Mutating an antibody against a ribonuclease P protein

The target was the ribonuclease P protein component of an Actinomycetota bacterium.

Target sequence: MLARDQRLHPRSRVRSTIRHGRRVRSGPIVVHYVPDLARPRAAVVVGRGFGGAVQRHRRQRQVRHALADVWDRLPGGSYVVRALPADATYQELTHSLEAAVSRL

Starting antibody Fv, numbered sequentially along each chain: VH: EVQLVQSGAEVKKPGSSVKVSCKASGYTLIYYVMHWVRQAPGQSLEWIGYIAAYDGETDYNQKFKNRATLTVDNPTNTAYMELSSLRSEDTAFYYCVNGALGKFYWGQGTLVTVSS VL: DIQLTQSPSTLSASVGDRVTITCRASESLSKGYRNYLTWFQQKPGKAPKLLMYAASKLASGVPSRFSGSGSGTEFTLTISSLQPDDFATYYCQQTYSRRLSFGQGTKVEVK

In silico complex, binder last:
């Protein structure tokens, strides 16, 4: 899970990162990224098309865990990771995230 | 090649304002956060503030909050730092700095001299 | 805001000496294995030059006699065998917060 000091806030920064960040799609996810000197901060967004609240919360947790696993490899800046409506195992999410980060 | 090229040295009188430009080449400012830093002669580095070029968000060192204004002109790929109500202690080299991915890009510095 | 304090403020040394500079932060600069501390070298009349990032990673073109260590709130920069080109002022900088801050500097001068 992402600690409070790893989370991107406020919501206006999340929206700005989505709107203006570099965009990389990798399998079941899209990464929005704004480079900066400061440490990485991240938010996870699961779209309305993903399913009910239970499924969305589960996918959010999976993506947050995947982010924690790759955290030390993240360049500085702001991240928003969007989970697309698709079936994916945790391993697939992690590999997709790593692939997206390498393309930044 | 990535470069930040700043405007030339300025000599100013107390109470006036200065506006330093920082033009980027080799990359586009709109995707980045630009920081401004100064260094008085013989003194340490001092952070002035940042501007997020893509949405205009700024934040400032409290020391400069009511005197410094950071802006970006995206069409010209140029950042600006304006400092008002100048005093002799504002005499310093002013730098724009940007970076990510373990790289730091510094402008060459702009000497602003404030004297009577 | 995060305060950085360097020690010593001035260090007199000879060519060949081992030089150690410390930087202390008012709060942790660490998350996971990543340390958000950067070192710069500056010579008179020049802009600061990136020396190390992530506390221990050498910037491109920096000689291997430079090394960095530390975590949490305490960090060191070491020059294993001081060379004539290394007489300069050294600054630490934190990149944990977007509100950047710098140490006051350590001047390494000829003994």
């Amino acid at each position: 899970m992402l600690a409070r000091d790893q989370r991107l806030h406020p919501r206006s920064r999340v929206r700005s990162t989505i709107r203006h960040g570099r965009r990389v799609r990798s399998g079941p996810i899209v990464v929005h990224y704004v480079p900066d000197l400061a440490r990485p901060r991240a938010a996870v967004v699961v779209g309305r098309g993903f399913g009910g609240a239970v499924q969305r919360h589960r996918r959010q947790r999976q993506v947050r865990h995947a982010l924690a696993d790759v955290w030390d490899r993240l360049p500085g800046g702001s991240y928003v990771v969007r989970a697309l409506p698709a079936d994916a195992t945790y391993q697939e999410l992690t590999h997709s995230l790593e692939a997206a980060v390498s393309r930044l | 090649e990535v470069q930040l090229v700043q405007s030339g040295a300025e000599v100013k009188k107390p109470g006036s304002s200065v506006k330093v430009s920082c033009k980027a080449s080799g990359y586009t400012l709109i995707y980045y956060v630009m920081h401004w830093v100064r260094q008085a002669p013989g003194q340490s580095l001092e952070w002035i503030g940042y501007i997020a070029a893509y949405d205009g968000e700024t934040d400032y060192n409290q020391k400069f909050k009511n005197r410094a204004t950071l802006t970006v002109d995206n069409p010209t790929n140029t950042a600006y730092m304006e400092l008002s109500s100048l005093r002799s202690e504002d005499t310093a080299f002013y730098y724009c700095v940007n970076g990510a991915l373990g790289k730091f890009y510094w402008g060459q510095g702009t000497l602003v001299t404030v004297s009577s | 805001d995060i305060q950085l304090t360097q020690s010593p403020s001035t260090l007199s040394a000879s060519v060949g000496d081992r030089v150690t500079i410390t930087c202390r932060a008012s709060e942790s600069l660490s998350k996971g294995y990543r340390n958000y501390l950067t070192w710069f070298q500056q010579k008179p009349g020049k802009a600061p030059k990136l020396l190390m990032y992530a506390a221990s990673k050498l910037a491109s073109g920096v000689p291997s006699r430079f090394s960095g260590s530390g975590s949490g709130t305490e960090f060191t920069l070491t020059i294993s065998s001081l060379q004539p080109d290394d007489f300069a002022t050294y600054y630490c900088q934190q990149t944990y917060s977007r509100r950047l801050s710098f140490g006051q500097g350590t001047k390494v001068e000829v003994k």

All structures and outcomes here were computed by a model, not measured in an assay.

The first step, heavy-chain G99D, was predicted to bind worse than the starting design. This CDR-H3 glycine had formed a backbone-to-backbone hydrogen bond with target L37. Aspartate lay against target D36 and L37 without that bond, while heavy-chain A100 and L101 lost their contacts with target P35 and P75, respectively. Adding a side chain, especially an acid beside another acid, probably displaced the loop.

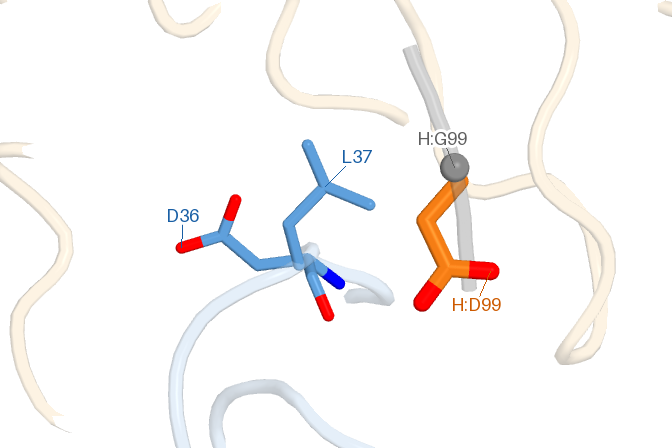
Heavy-chain G99D, with the old residue in gray, the new one in orange, and target D36 and L37 in blue. Throughout, dashed lines are the polar contacts of just the one model drawn; only those that persist from model to model count as bonds in the text.

Light-chain Y96F left predicted binding about the same and was not kept. Removing the hydroxyl from this CDR-L3 tyrosine removed its hydrogen bond to target D5, but the residue still rested on target R39 and bonded to it through its backbone. The bond to D5 appeared dispensable.

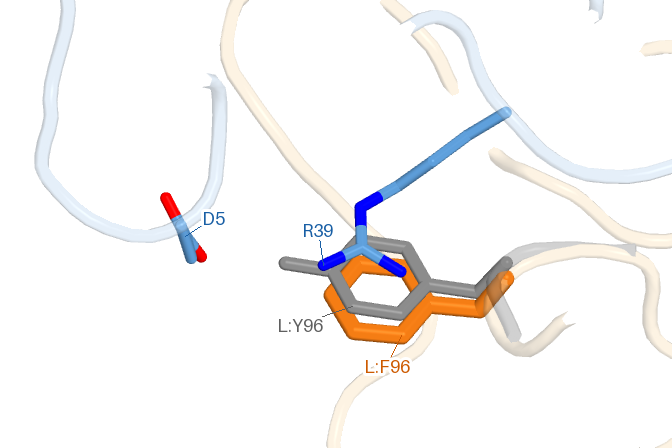
Light-chain Y96F with target D5 and R39.

Next came light-chain R34I, in CDR-L1, with no real change in predicted binding. Arginine had hydrogen-bonded to the backbone of target L74, whereas isoleucine leaned on target W71 and D72. Trading a polar contact for nonpolar bulk seemed an even exchange, and arginine stayed.

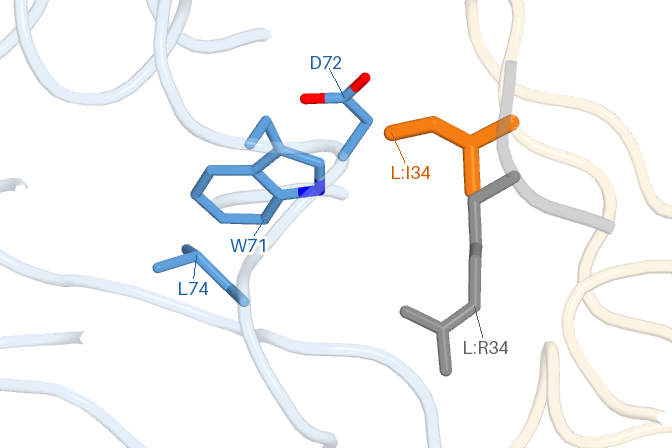
Light-chain R34I with target W71, D72 and L74.

Heavy-chain K103F + light-chain K31N was predicted to bind about as well as the start. Heavy-chain position 103, in CDR-H3, only grazed target L37 with either side chain. In CDR-L1, asparagine gave up the lysine's salt bridge to target D5 and made only faint contacts, while light-chain Y33 gained contact with target W71. The pair was dropped, though it suggested that the salt bridge was worth little overall.

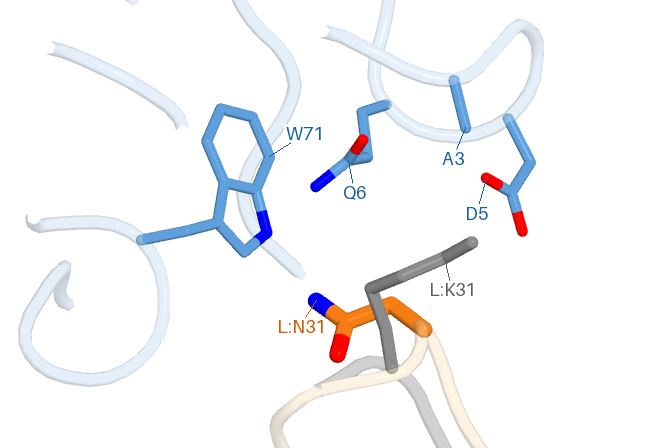
Light-chain K31N with target A3, D5, Q6 and W71.

Combining light-chain G32V + Y96F also made little difference to the prediction. Position 32 stayed at the fringe, brushing target D72 as glycine and target Q6 as valine. The phenylalanine again held on to target R39, and touched target D5 without a hydrogen bond. The starting antibody remained the best design so far.

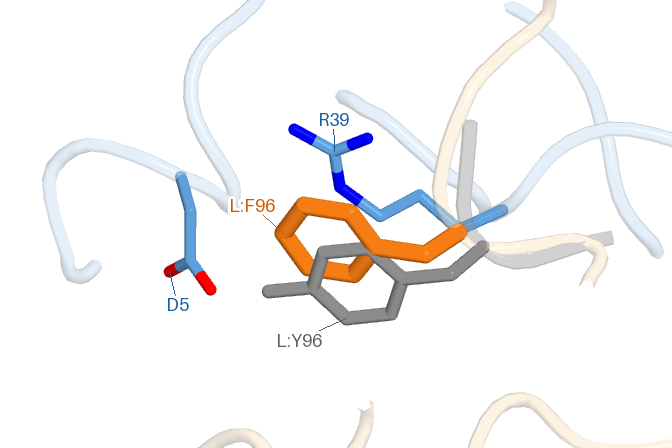
Light-chain Y96F, from the paired mutation, with target D5 and R39.

With heavy-chain Y32F, predicted binding held level, and the tyrosine was retained. This CDR-H1 ring lost its hydrogen bond to target R22 but still sat against target P35. Hydrogen bonds at a protein surface compete with water, which may explain why this one was not missed.

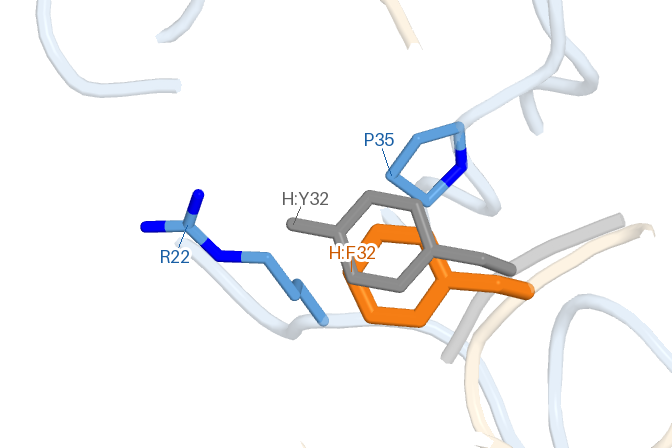
Heavy-chain Y32F with target R22 and P35.

Light-chain R98E was predicted to bind better and became the best design so far. The CDR-L3 arginine had formed a salt bridge with target D36, but sat close to the positive charge of target R13. Glutamate reversed the arrangement, bridging to target R13 and R41 while sitting near the negative D36, and it preserved contact with target A38. Each residue faced some repulsion, but this arginine-rich patch apparently preferred an acid.

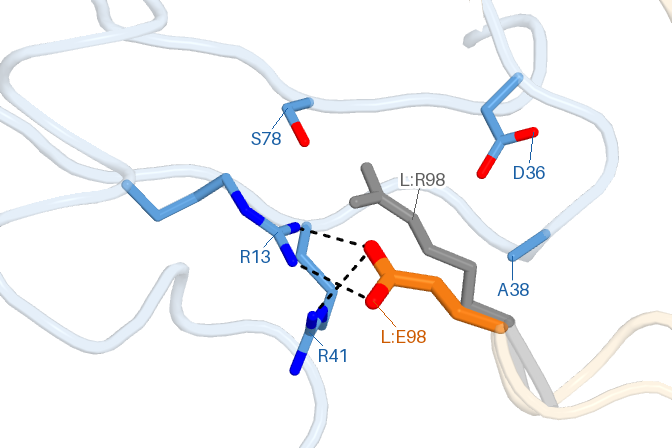
Light-chain R98E with target R13, D36, A38 and R41.

On that background, heavy-chain A100I + light-chain R34K improved predicted binding again, and both mutations were carried forward. In CDR-H3, the alanine by then had no consistent target contact, and isoleucine just reached target P35. In CDR-L1, lysine kept the arginine's contact with target D72 and the hydrogen bond to its backbone, but lacked the bond to the target L74 backbone in this model. These small shifts did not explain the gain, and neither mutation could be credited alone.

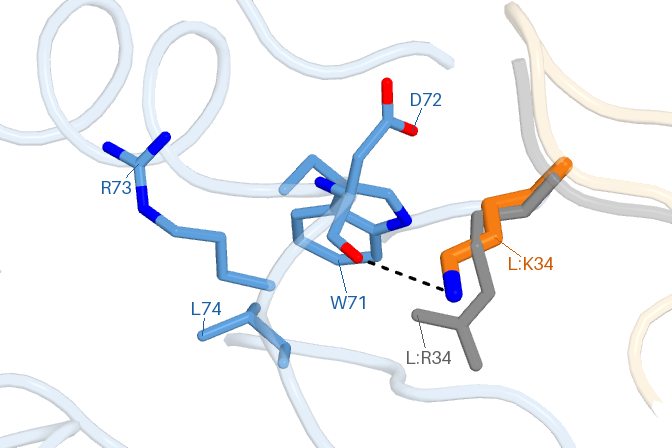
Light-chain R34K with target W71, D72, R73 and L74.

Heavy-chain Y54F was predicted to bind worse than the best design so far and was discarded. The CDR-H2 ring still lay against target H20 and V34, and now touched target S16 too. The contacts offered no clear cause, although the hydroxyl may have suited these partly polar surroundings.

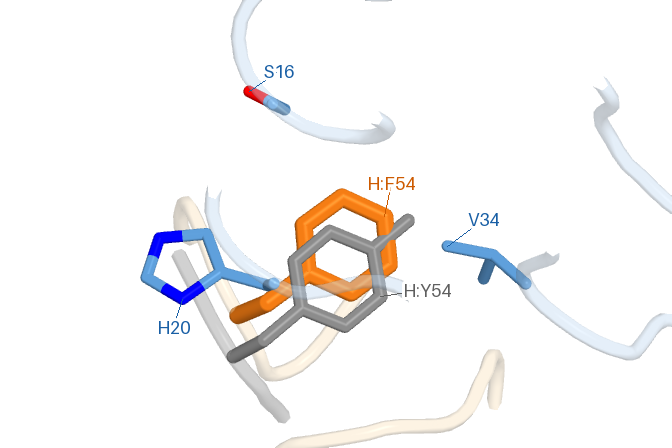
Heavy-chain Y54F with target S16, H20 and V34.

The following step, heavy-chain L101W, also worsened predicted binding. Leucine had nestled from CDR-H3 into a hydrophobic patch formed by target Y33, P75 and L104. Tryptophan left that patch and lay against target R22 instead. Its broad, rigid ring was probably too large for the site, and leucine stayed.

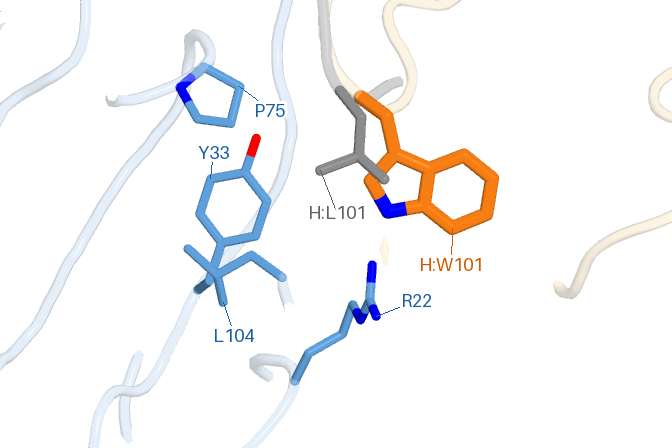
Heavy-chain L101W with target R22, Y33, P75 and L104.

Light-chain K31D was predicted to bind far better, making it the best design so far. Lysine had touched target Q6 and formed a salt bridge with target D5, whereas aspartate hydrogen-bonded to target W71. Light-chain Y33 also settled against target A68 and W71, and heavy-chain V97 met target L37. Simply removing lysine seemed insufficient, since asparagine had brought no gain, albeit in a paired mutation on an earlier background. More likely, the short acidic side chain's bond to W71 helped seat CDR-L1 against that target helix.

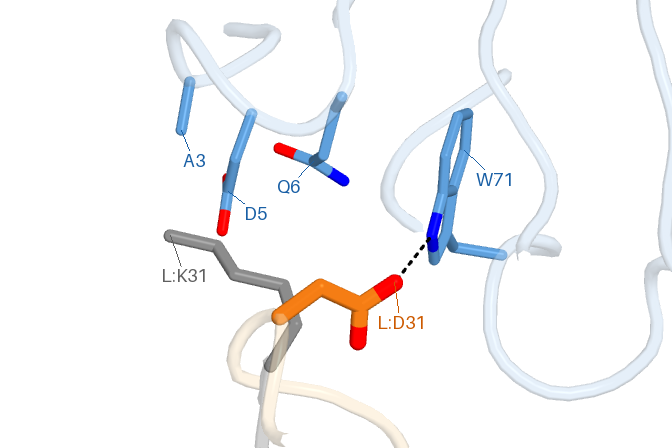
Light-chain K31D with target A3, D5, Q6 and W71.

Light-chain L100F, in CDR-L3, was predicted to bind about equally well and was not adopted. Leucine had hardly reached target L37, while phenylalanine pressed on both L37 and A38. However, heavy-chain H35 and V97 lost their own contacts with target L37, so the larger ring may merely have replaced existing packing.

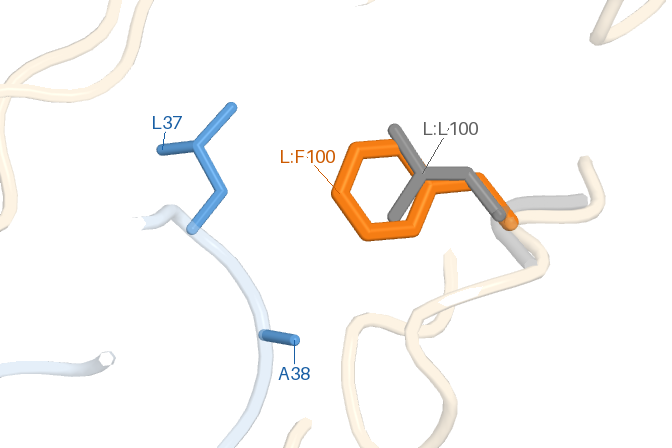
Light-chain L100F with target L37 and A38.

After light-chain Y33K, the prediction was essentially unchanged. The CDR-L1 tyrosine had lain across target Q6, A68 and W71. Lysine stayed against W71 and hydrogen-bonded to the A68 backbone, while light-chain D31 picked up contact with target Q6. The new interactions apparently compensated for the missing ring without surpassing it, so tyrosine remained.

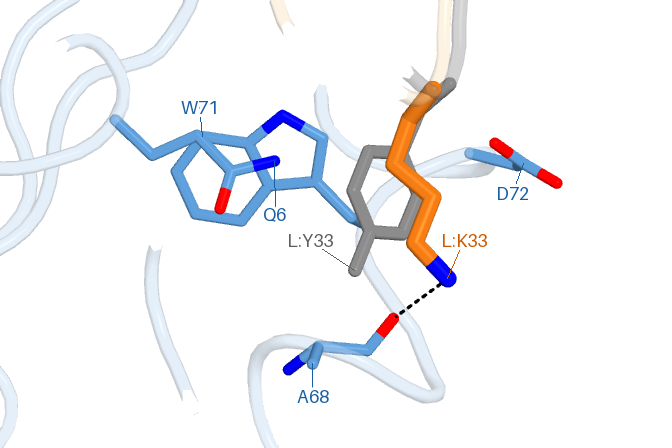
Light-chain Y33K with target Q6, A68, W71 and D72.

Heavy-chain I100F neither raised nor lowered predicted binding appreciably, and it was set aside. Phenylalanine made fuller contact with target P35 than isoleucine had. Meanwhile, heavy-chain L101 came away from target Y33 and P75, and heavy-chain V97 from target L37. Here too, extra bulk seemed to gain contact at its neighbors' expense.

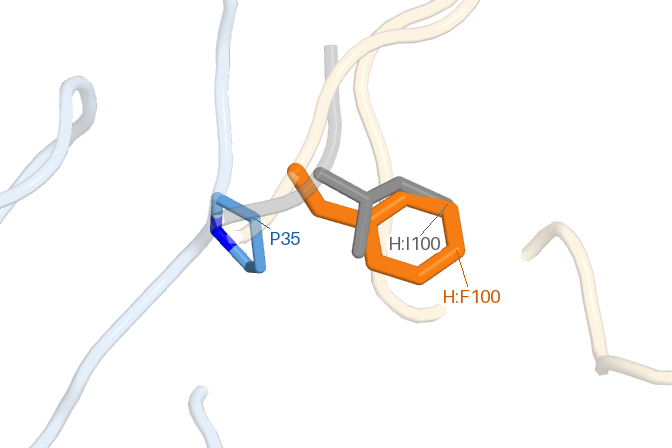
Heavy-chain I100F with target P35.

Heavy-chain G102A was predicted to bind much like the best design so far and was not kept. This CDR-H3 glycine had only skimmed target P75, and alanine found no lasting partner. Heavy-chain V97 again lost contact with target L37, apparently at little cost.

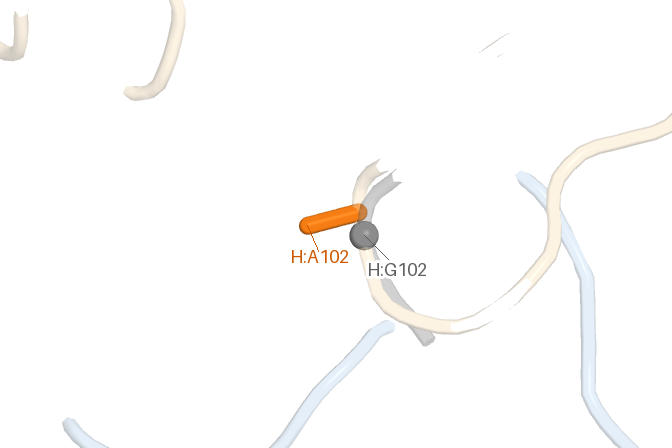
Heavy-chain G102A, with no target residue near enough to be drawn.

The best design overall came from the eleventh step and carried heavy-chain A100I together with light-chain K31D + R34K + R98E. It was predicted to bind far better than the start, with a confidently modelled interface.

Final sequence: VH: EVQLVQSGAEVKKPGSSVKVSCKASGYTLIYYVMHWVRQAPGQSLEWIGYIAAYDGETDYNQKFKNRATLTVDNPTNTAYMELSSLRSEDTAFYYCVNGILGKFYWGQGTLVTVSS VL: DIQLTQSPSTLSASVGDRVTITCRASESLSDGYKNYLTWFQQKPGKAPKLLMYAASKLASGVPSRFSGSGSGTEFTLTISSLQPDDFATYYCQQTYSERLSFGQGTKVEVK

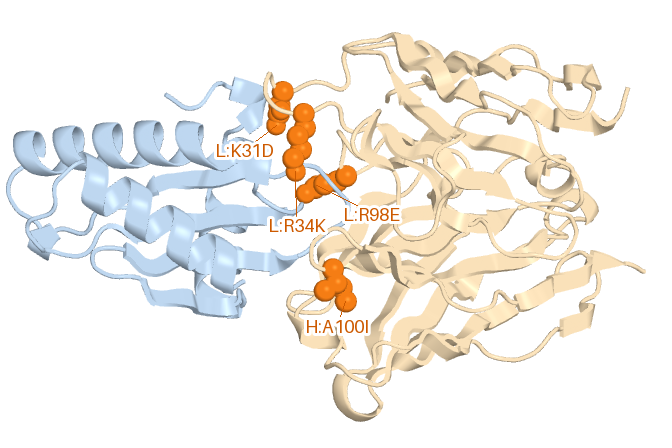
The final complex, with the target in pale blue, the antibody in pale orange, and side chains that differ from the start as orange spheres.

For this target, the predictions favored well-placed acids. The clearest were a light-chain aspartate at 31, hydrogen-bonding to target W71, and a light-chain glutamate at 98, pairing with target R13 and R41. Heavy-chain D55 and E57 also engaged target S16 and R13, respectively, though neither was varied. Heavy-chain I100 and light-chain K34 were favored as a pair.

The modelled interface centered on the target loop from D36 to P40, held by heavy-chain V33, H35 and F104 and light-chain Y36, T95 and Y96 through packing and hydrogen bonds, including backbone bonds to target R39. Around it, the predictions preferred glycine at heavy-chain 99, tyrosine at heavy-chain 54, and a leucine-sized hydrophobic side chain at heavy-chain 101 for the patch around target P75.

They argued against an acid at heavy-chain 99, tryptophan at heavy-chain 101, and removing the hydroxyl of heavy-chain Y54, even though the hydroxyls of heavy-chain Y32 and light-chain Y96 seemed optional. Larger rings at position 100 of either chain brought no predicted gain, so matching charges and hydrogen-bond partners looked more productive than adding aromatic bulk.